Biochemist: A loop cysteine, flanked by asparagine and proline, marks this site on the sulfurtransferase TusA from Alphaproteobacteria. The binder is an antibody Fv, numbered sequentially along each chain.

Target: MAIEIDTKGSNCPTPIIKTKMALKKMETGEEVRVETTDPASIVDFEEFCRATGNTLVESSEEAGVFVFIVRKTA

Starting Fv: VH: EVQLVQSGAEVKKPGSSVKVSCKASGGSFIETPFSWVRQAPGQGLEWMGAILPILELTNYAQKFQGRVTITADESTSTAYMELSSLRSEDTAVYYCARQAPGSPALAYWGQGTLVTVSS VL: NFMLTQPHSVSESPGKTVTISCTRSSGNIRRSYVQWYQQRPGSAPTTVIYENNKRPSGVPDRFSGSIDSSSNSASLTISGLKTEDEADYYCQSHIGMGLYLVFGGGTKLTVL

Predicted complex (target, then binder):
Amino acid sequence: MAIEIDTKGSNCPTPIIKTKMALKKMETGEEVRVETTDPASIVDFEEFCRATGNTLVESSEEAGVFVFIVRKTA
Amino acid sequence: EVQLVQSGAEVKKPGSSVKVSCKASGGSFIETPFSWVRQAPGQGLEWMGAILPILELTNYAQKFQGRVTITADESTSTAYMELSSLRSEDTAVYYCARQAPGSPALAYWGQGTLVTVSS
Amino acid sequence: NFMLTQPHSVSESPGKTVTISCTRSSGNIRRSYVQWYQQRPGSAPTTVIYENNKRPSGVPDRFSGSIDSSSNSASLTISGLKTEDEADYYCQSHIGMGLYLVFGGGTKLTVL
Repeated sequence: MAIEIDTKGSNCPTPIIKTKMALKKMETGEEVRVETTDPASIVDFEEFCRATGNTLVESSEEAGVFVFIVRKTA
Repeated sequence: EVQLVQSGAEVKKPGSSVKVSCKASGGSFIETPFSWVRQAPGQGLEWMGAILPILELTNYAQKFQGRVTITADESTSTAYMELSSLRSEDTAVYYCARQAPGSPALAYWGQGTLVTVSS
Repeated sequence: NFMLTQPHSVSESPGKTVTISCTRSSGNIRRSYVQWYQQRPGSAPTTVIYENNKRPSGVPDRFSGSIDSSSNSASLTISGLKTEDEADYYCQSHIGMGLYLVFGGGTKLTVL
């Protein structure tokens, strides 16, 4: 089951901060789906997941909207 | 209004350390990065590193890795930059700077702190 | 990581238009935002363009920004040049959650 966070229109570091706050409330193995429009999001989510030990399950882009699915694994 | 006020000018000897403070007022202290940027006389802007307090994350430019330490104290709304093993080429104006919320731009700059390294 | 390359200096006459380039050495320039700062002697930099092409309040509309993916570059264009535009201009971009910034080397604009 995925929790959904909409951060379209927000720039770094806001999408990452909101994702971290959601992960704190989640159980291991649960997923959060995040929408962004900041073009730096791709690198930001890759680095965030690597640094925190969480899993970036999906990273996609359509029409200027980026979608990330992060699984809590830490 | 967001303001950044830095500590005063310092004169240092080679081999010593300097710690520059940057007190923030207005706005959120922990949710936007503090960056440190220096400028040697007649030279361009040189990014040194940054801290994002809410994530407890720091990052340093490779050139300064091992010599620079950037910290933040939420209780006083103050960021610090410490540069060790000073050399004459570290003579510069040191700025702290912050993004406006939701903006990638460094919208707020401190007044700058002149650090002079001379024997 | 990457570098941002600017011309060392540019000059142009009052009333004319100047363009300052900012070329990114690696990685797609569209995968982050480009900012432009103006710095006059003795002062801290101030923002003239953010998010590639947006102006802060108080910046005249004769300042404009653009990016070009084919050349992997950004440009600051100043039309209707005034002597008060004489300053150093820096482009800037970022990676790593806004925790790694890159500045261009700076361009001295002379208005003759």

Structural biologist: All structures and binding changes here come from prediction, not laboratory measurement.

Biochemist: What does heavy-chain leucine 57 to methionine do?

Structural biologist: This CDR-H2 leucine has no lasting target contact. The mutation is expected to help, and the variant becomes the template for further changes. Methionine grazes target Ala51, perhaps through its longer, flexible reach.

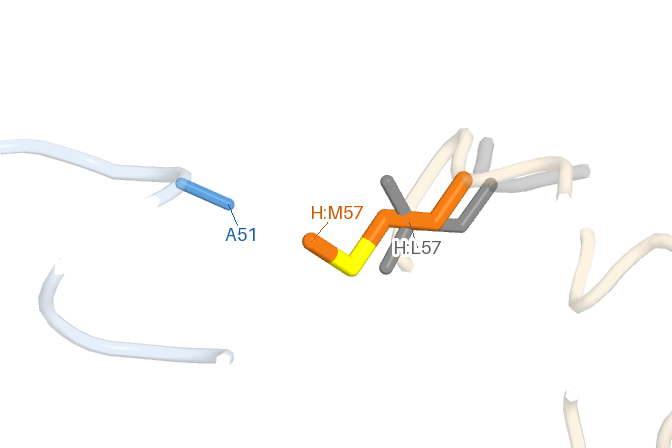
Heavy-chain leucine 57 (gray) to methionine (orange), with target Ala51 (blue). Throughout, dashed lines are the polar contacts of just the one model drawn; the description keeps to bonds found in a majority of the models.

Biochemist: And heavy-chain proline 104 to leucine, in CDR-H3?

Structural biologist: Proline rests against target Asn11. The variant is a far poorer predicted binder, with no reliable placement. The ring may hold the loop in shape.

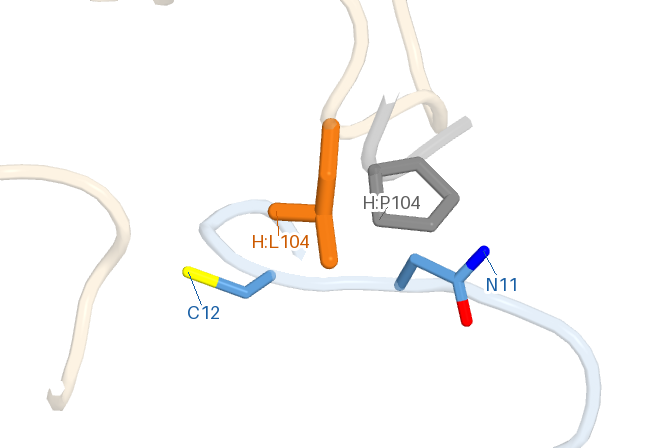
Heavy-chain proline 104 to leucine, with target Asn11 and Cys12.

Biochemist: What about heavy-chain leucine 55 to proline and proline 104 to serine, with light-chain serine 32 to phenylalanine?

Structural biologist: Leucine contacts target Ile16, Ile17 and Lys20, its backbone hydrogen-bonding to that lysine; proline meets Asn11, and serine brushes Pro39. This badly underperforms in silico. No dependable complex emerges; losing heavy-chain Pro104 is one suspect.

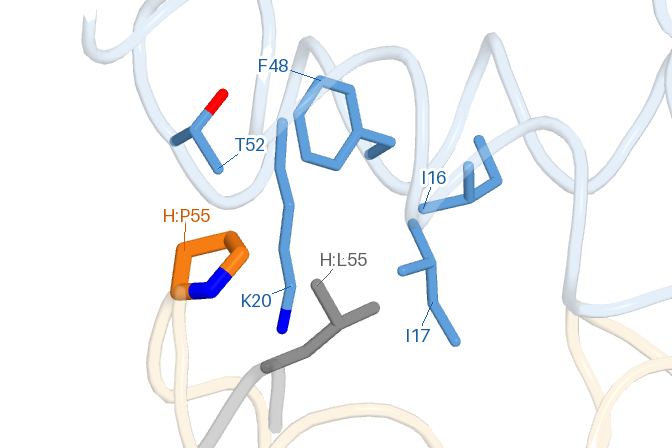
Heavy-chain leucine 55 to proline, with target Ile16, Ile17 and Lys20.

Biochemist: Light-chain arginine 31 to asparagine, in CDR-L1?

Structural biologist: Arginine salt-bridges target Glu61, lies against Ile42 and shares a backbone hydrogen bond with Ala40. Predicted binding is about unchanged, so the template stays. Asparagine keeps only the backbone bond; new packing elsewhere may compensate.

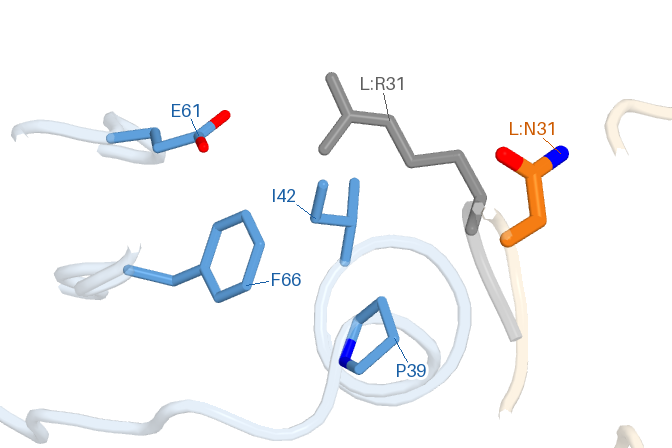
Light-chain arginine 31 to asparagine, with target Ile42 and Glu61.

Biochemist: Light-chain glycine 96 to arginine, in CDR-L3?

Structural biologist: Glycine's backbone hydrogen-bonds to target Asp44. The variant roughly ties in silico and is not kept. Arginine salt-bridges target Glu47 instead, possibly an even trade.

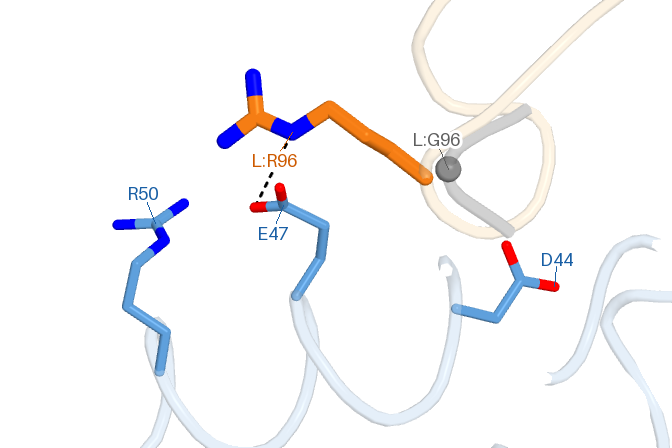
Light-chain glycine 96 to arginine, with target Asp44, Glu47 and Arg50.

Biochemist: How about heavy-chain proline 33 to isoleucine and glutamine 99 to asparagine, plus light-chain isoleucine 95 to leucine?

Structural biologist: Proline sits against target Pro13, glutamine hydrogen-bonds to Cys12's backbone, and isoleucine skims Val43 and Asp44. The combination is expected to enhance affinity and becomes the template. Heavy-chain Ile33 still covers target Pro13, while the new asparagine and leucine touch little. Target Asn11 exchanges a hydrogen bond with heavy-chain Gly102 for one with light-chain Tyr33. That rearrangement may help, but no single mutation can be credited.

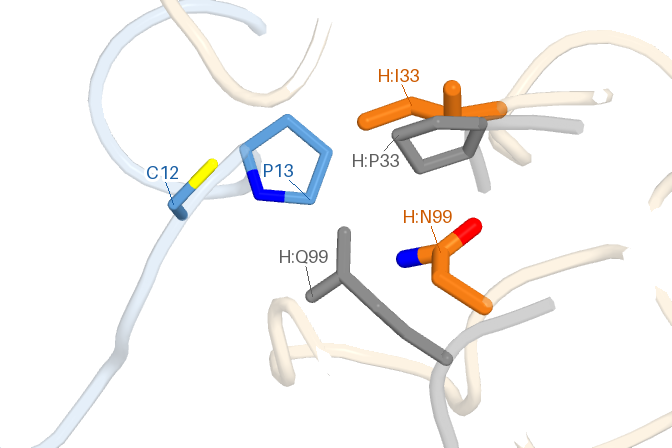
Heavy-chain glutamine 99 to asparagine and proline 33 to isoleucine, with target Cys12 and Pro13.

Biochemist: Heavy-chain leucine 55 to threonine, with light-chain arginine 31 to phenylalanine and glycine 96 to histidine?

Structural biologist: Leucine engages target Ile16 and Lys20; here arginine only skims the patch around Pro39, and glycine grazes Asp44. These are expected to reduce affinity sharply. Histidine hydrogen-bonds to target Glu47 and phenylalanine touches little, while threonine trades Ile16 for Phe48. Packing lost elsewhere, on target Pro13 and Pro39, may outweigh the gains.

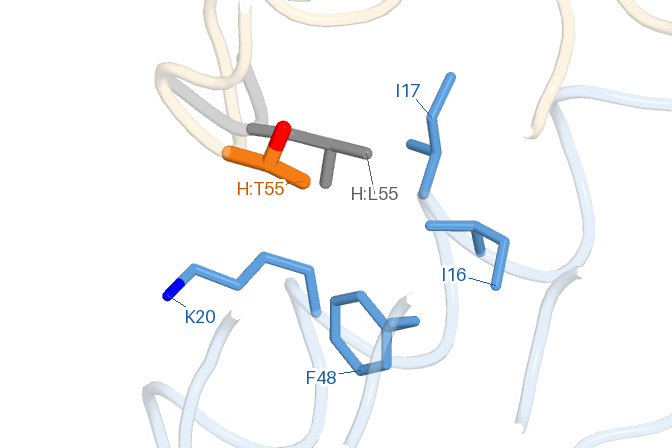
Heavy-chain leucine 55 to threonine, with target Ile16, Lys20 and Phe48.

Biochemist: Heavy-chain glutamate 31 to aspartate, with light-chain tyrosine 33 to aspartate?

Structural biologist: Glutamate brushes target Pro13 and Ile17; tyrosine lies across Asn11 and Pro39, hydrogen-bonding to the former. This is a much poorer predicted binder, and its placement is uncertain. Replacing the aromatic ring with a small charged group seems the likelier cause.

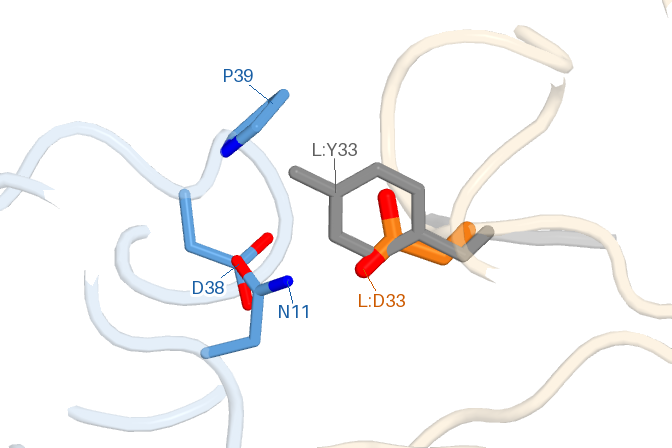
Light-chain tyrosine 33 to aspartate, with target Asn11, Asp38 and Pro39.

Biochemist: What of heavy-chain isoleucine 33 to leucine, leucine 55 to isoleucine and glycine 102 to glutamine?

Structural biologist: Isoleucine covers target Pro13, leucine meets Ile16 and Lys20, and glycine skims the cysteine loop. Expected affinity barely moves, and the template stands. Glutamine hydrogen-bonds to target Ser10 and Asn11, perhaps offsetting lost Pro13 contact, while the new isoleucine meets Ile17 and Lys20.

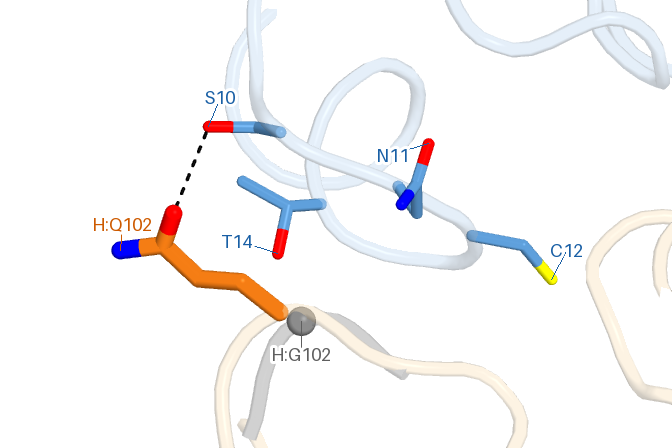
Heavy-chain glycine 102 to glutamine, with target Ser10, Asn11 and Thr14.

Biochemist: Heavy-chain threonine 32 to serine and proline 101 to glutamate?

Structural biologist: These sit in CDR-H1 and CDR-H3, without persistent target contacts. The variant outperforms the template in silico and replaces it. Neither new residue engages the target, but heavy-chain Pro104 now presses against target Cys12, suggesting an indirect effect on loop shape.

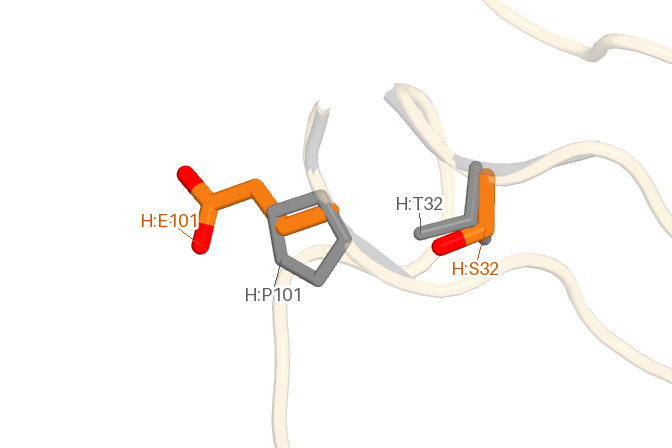
Heavy-chain threonine 32 to serine and proline 101 to glutamate, with no target residue nearby.

Biochemist: Heavy-chain isoleucine 54 to leucine, in CDR-H2?

Structural biologist: Isoleucine nestles against target Ile17 and Met21, its backbone hydrogen-bonding to Lys20. The mutation is expected to hurt. Leucine keeps the packing but loses the bond, and its neighbours release target Pro13 and Ile16. Isoleucine's branching near the backbone may position the loop.

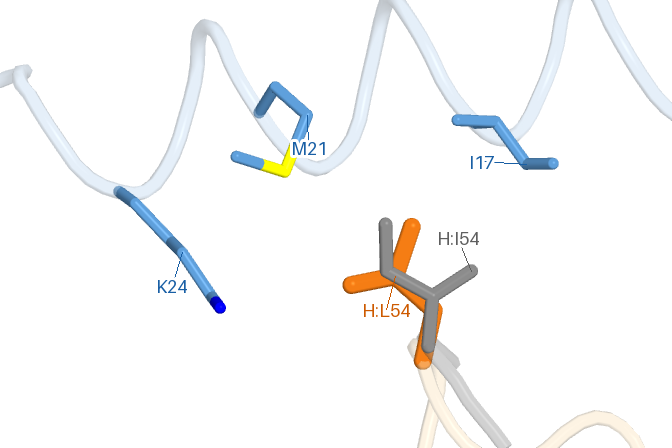
Heavy-chain isoleucine 54 to leucine, with target Ile17, Met21 and Lys24.

Biochemist: And light-chain glycine 96 to arginine on this template?

Structural biologist: Glycine now just grazes target Asp44. Predicted binding is again similar, so glycine stays. Arginine lies near target Arg50, where repulsion might cancel any gain.

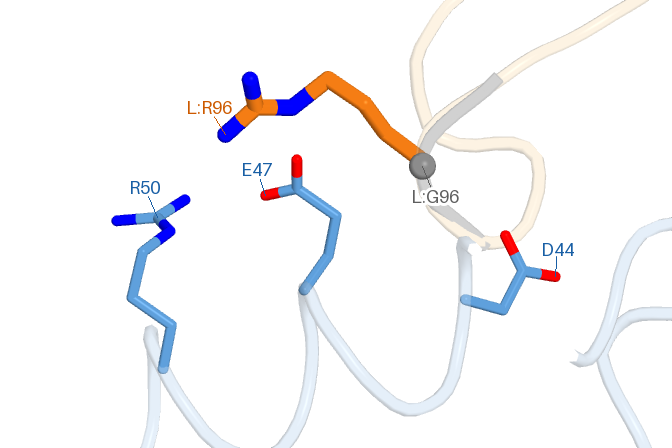
Light-chain glycine 96 to arginine, with target Asp44, Glu47 and Arg50.

Biochemist: Heavy-chain methionine 57 to leucine and asparagine 99 to glutamine?

Structural biologist: Methionine now leans on target Phe48; asparagine brushes Pro13. The pair is expected to hurt greatly. Glutamine regains its bond to target Cys12, but heavy-chain Ser103 and Pro104 let go of that cysteine, and leucine misses target Phe48. Given methionine's earlier benefit alone, its loss probably contributes.

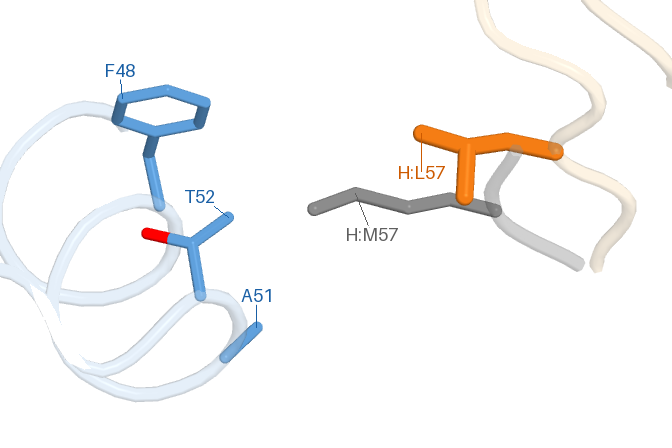
Heavy-chain methionine 57 to leucine, with target Phe48, Ala51 and Thr52.

Biochemist: Heavy-chain glycine 102 to phenylalanine, with light-chain glycine 98 to leucine?

Structural biologist: Both glycines lightly touch the target's cysteine loop. The variant strongly underperforms in silico. Phenylalanine reaches target Thr14, and leucine meets Cys12 and Ile16, but heavy-chain Ser103 and Pro104 lose the cysteine. The added bulk may displace CDR-H3.

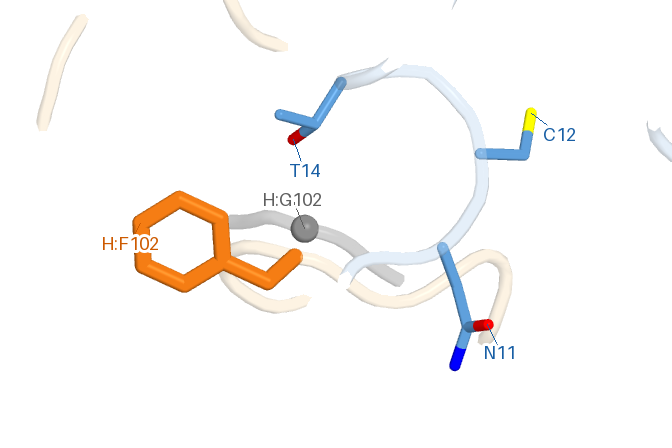
Heavy-chain glycine 102 to phenylalanine, with target Asn11, Cys12 and Thr14.

Biochemist: Heavy-chain threonine 58 to alanine?

Structural biologist: This CDR-H2 threonine has no stable target partner. The mutation is expected to be neutral and is not adopted. Alanine finds no partner either, which probably explains it.

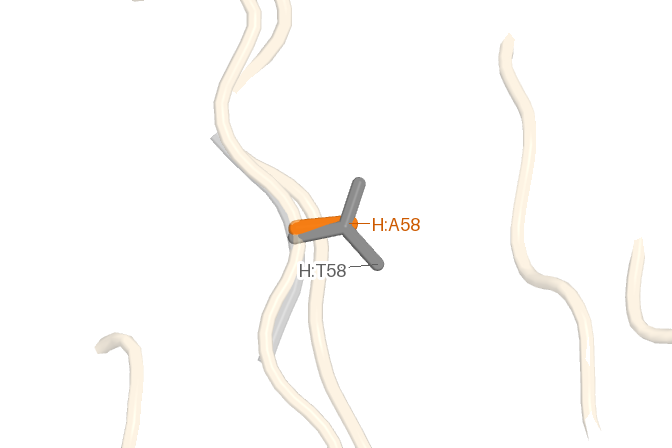
Heavy-chain threonine 58 to alanine, with no target residue nearby.

Biochemist: Light-chain arginine 31 to isoleucine?

Structural biologist: Arginine pairs with target Glu61. The variant is a comparable predicted binder, leaving the template unchanged. Isoleucine bonds backbone to backbone with target Ala40, as asparagine does, so the salt bridge appears dispensable.

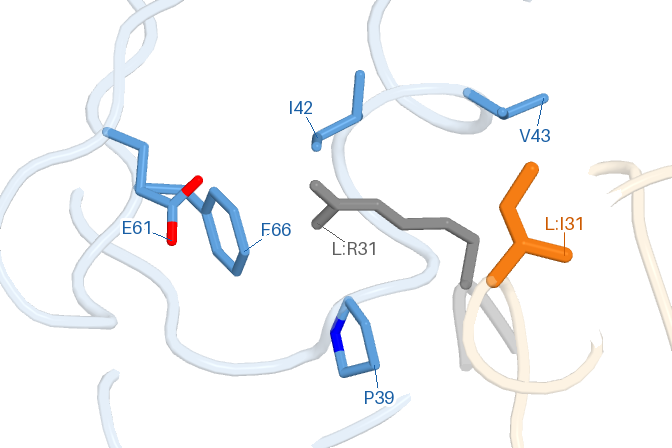
Light-chain arginine 31 to isoleucine, with target Pro39, Ile42 and Glu61.

Biochemist: Which design is best overall?

Structural biologist: The one carrying heavy-chain Ser32, Ile33, Met57, Asn99 and Glu101 with light-chain Leu95. It is a far better predicted binder than the starting Fv.

Final Fv: VH: EVQLVQSGAEVKKPGSSVKVSCKASGGSFIESIFSWVRQAPGQGLEWMGAILPILEMTNYAQKFQGRVTITADESTSTAYMELSSLRSEDTAVYYCARNAEGSPALAYWGQGTLVTVSS VL: NFMLTQPHSVSESPGKTVTISCTRSSGNIRRSYVQWYQQRPGSAPTTVIYENNKRPSGVPDRFSGSIDSSSNSASLTISGLKTEDEADYYCQSHLGMGLYLVFGGGTKLTVL

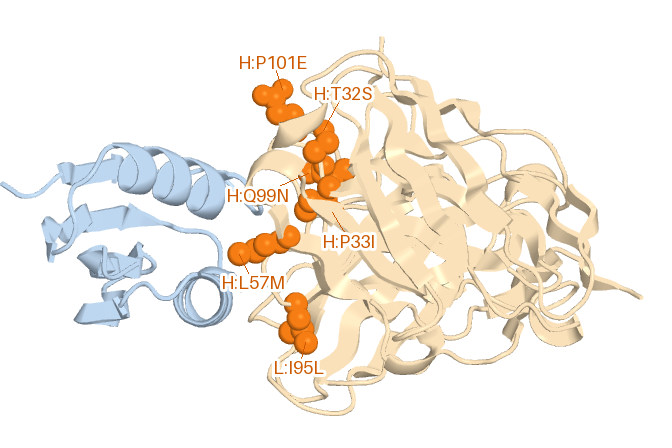
The final complex, target pale blue and binder pale orange, with mutated side chains as orange spheres.

Biochemist: So what does this target want?

Structural biologist: The predictions favor a close fit around its cysteine loop. Heavy-chain Ser103's backbone and the rigid Pro104 hold target Cys12, while aliphatic heavy-chain Ile33 and Leu52 cover target Pro13. Light-chain Tyr33 and Glu51 hydrogen-bond to target Asn11, with the aromatic ring also covering target Pro39.

Along the target's helices, they favor precisely shaped hydrophobic side chains: heavy-chain Ile54 and Leu55 against target Ile16, Ile17, Lys20 and Met21, and flexible heavy-chain Met57 and light-chain Met97 against target Phe48. Salt bridges from light-chain positions 31 and 96 seem to add little.

They disfavor leucine at heavy-chain positions 54, 57 and 104. Combined mutations also caution against proline or threonine at heavy-chain 55, aspartate at light-chain 33, and bulky residues at heavy-chain 102 and light-chain 98 together.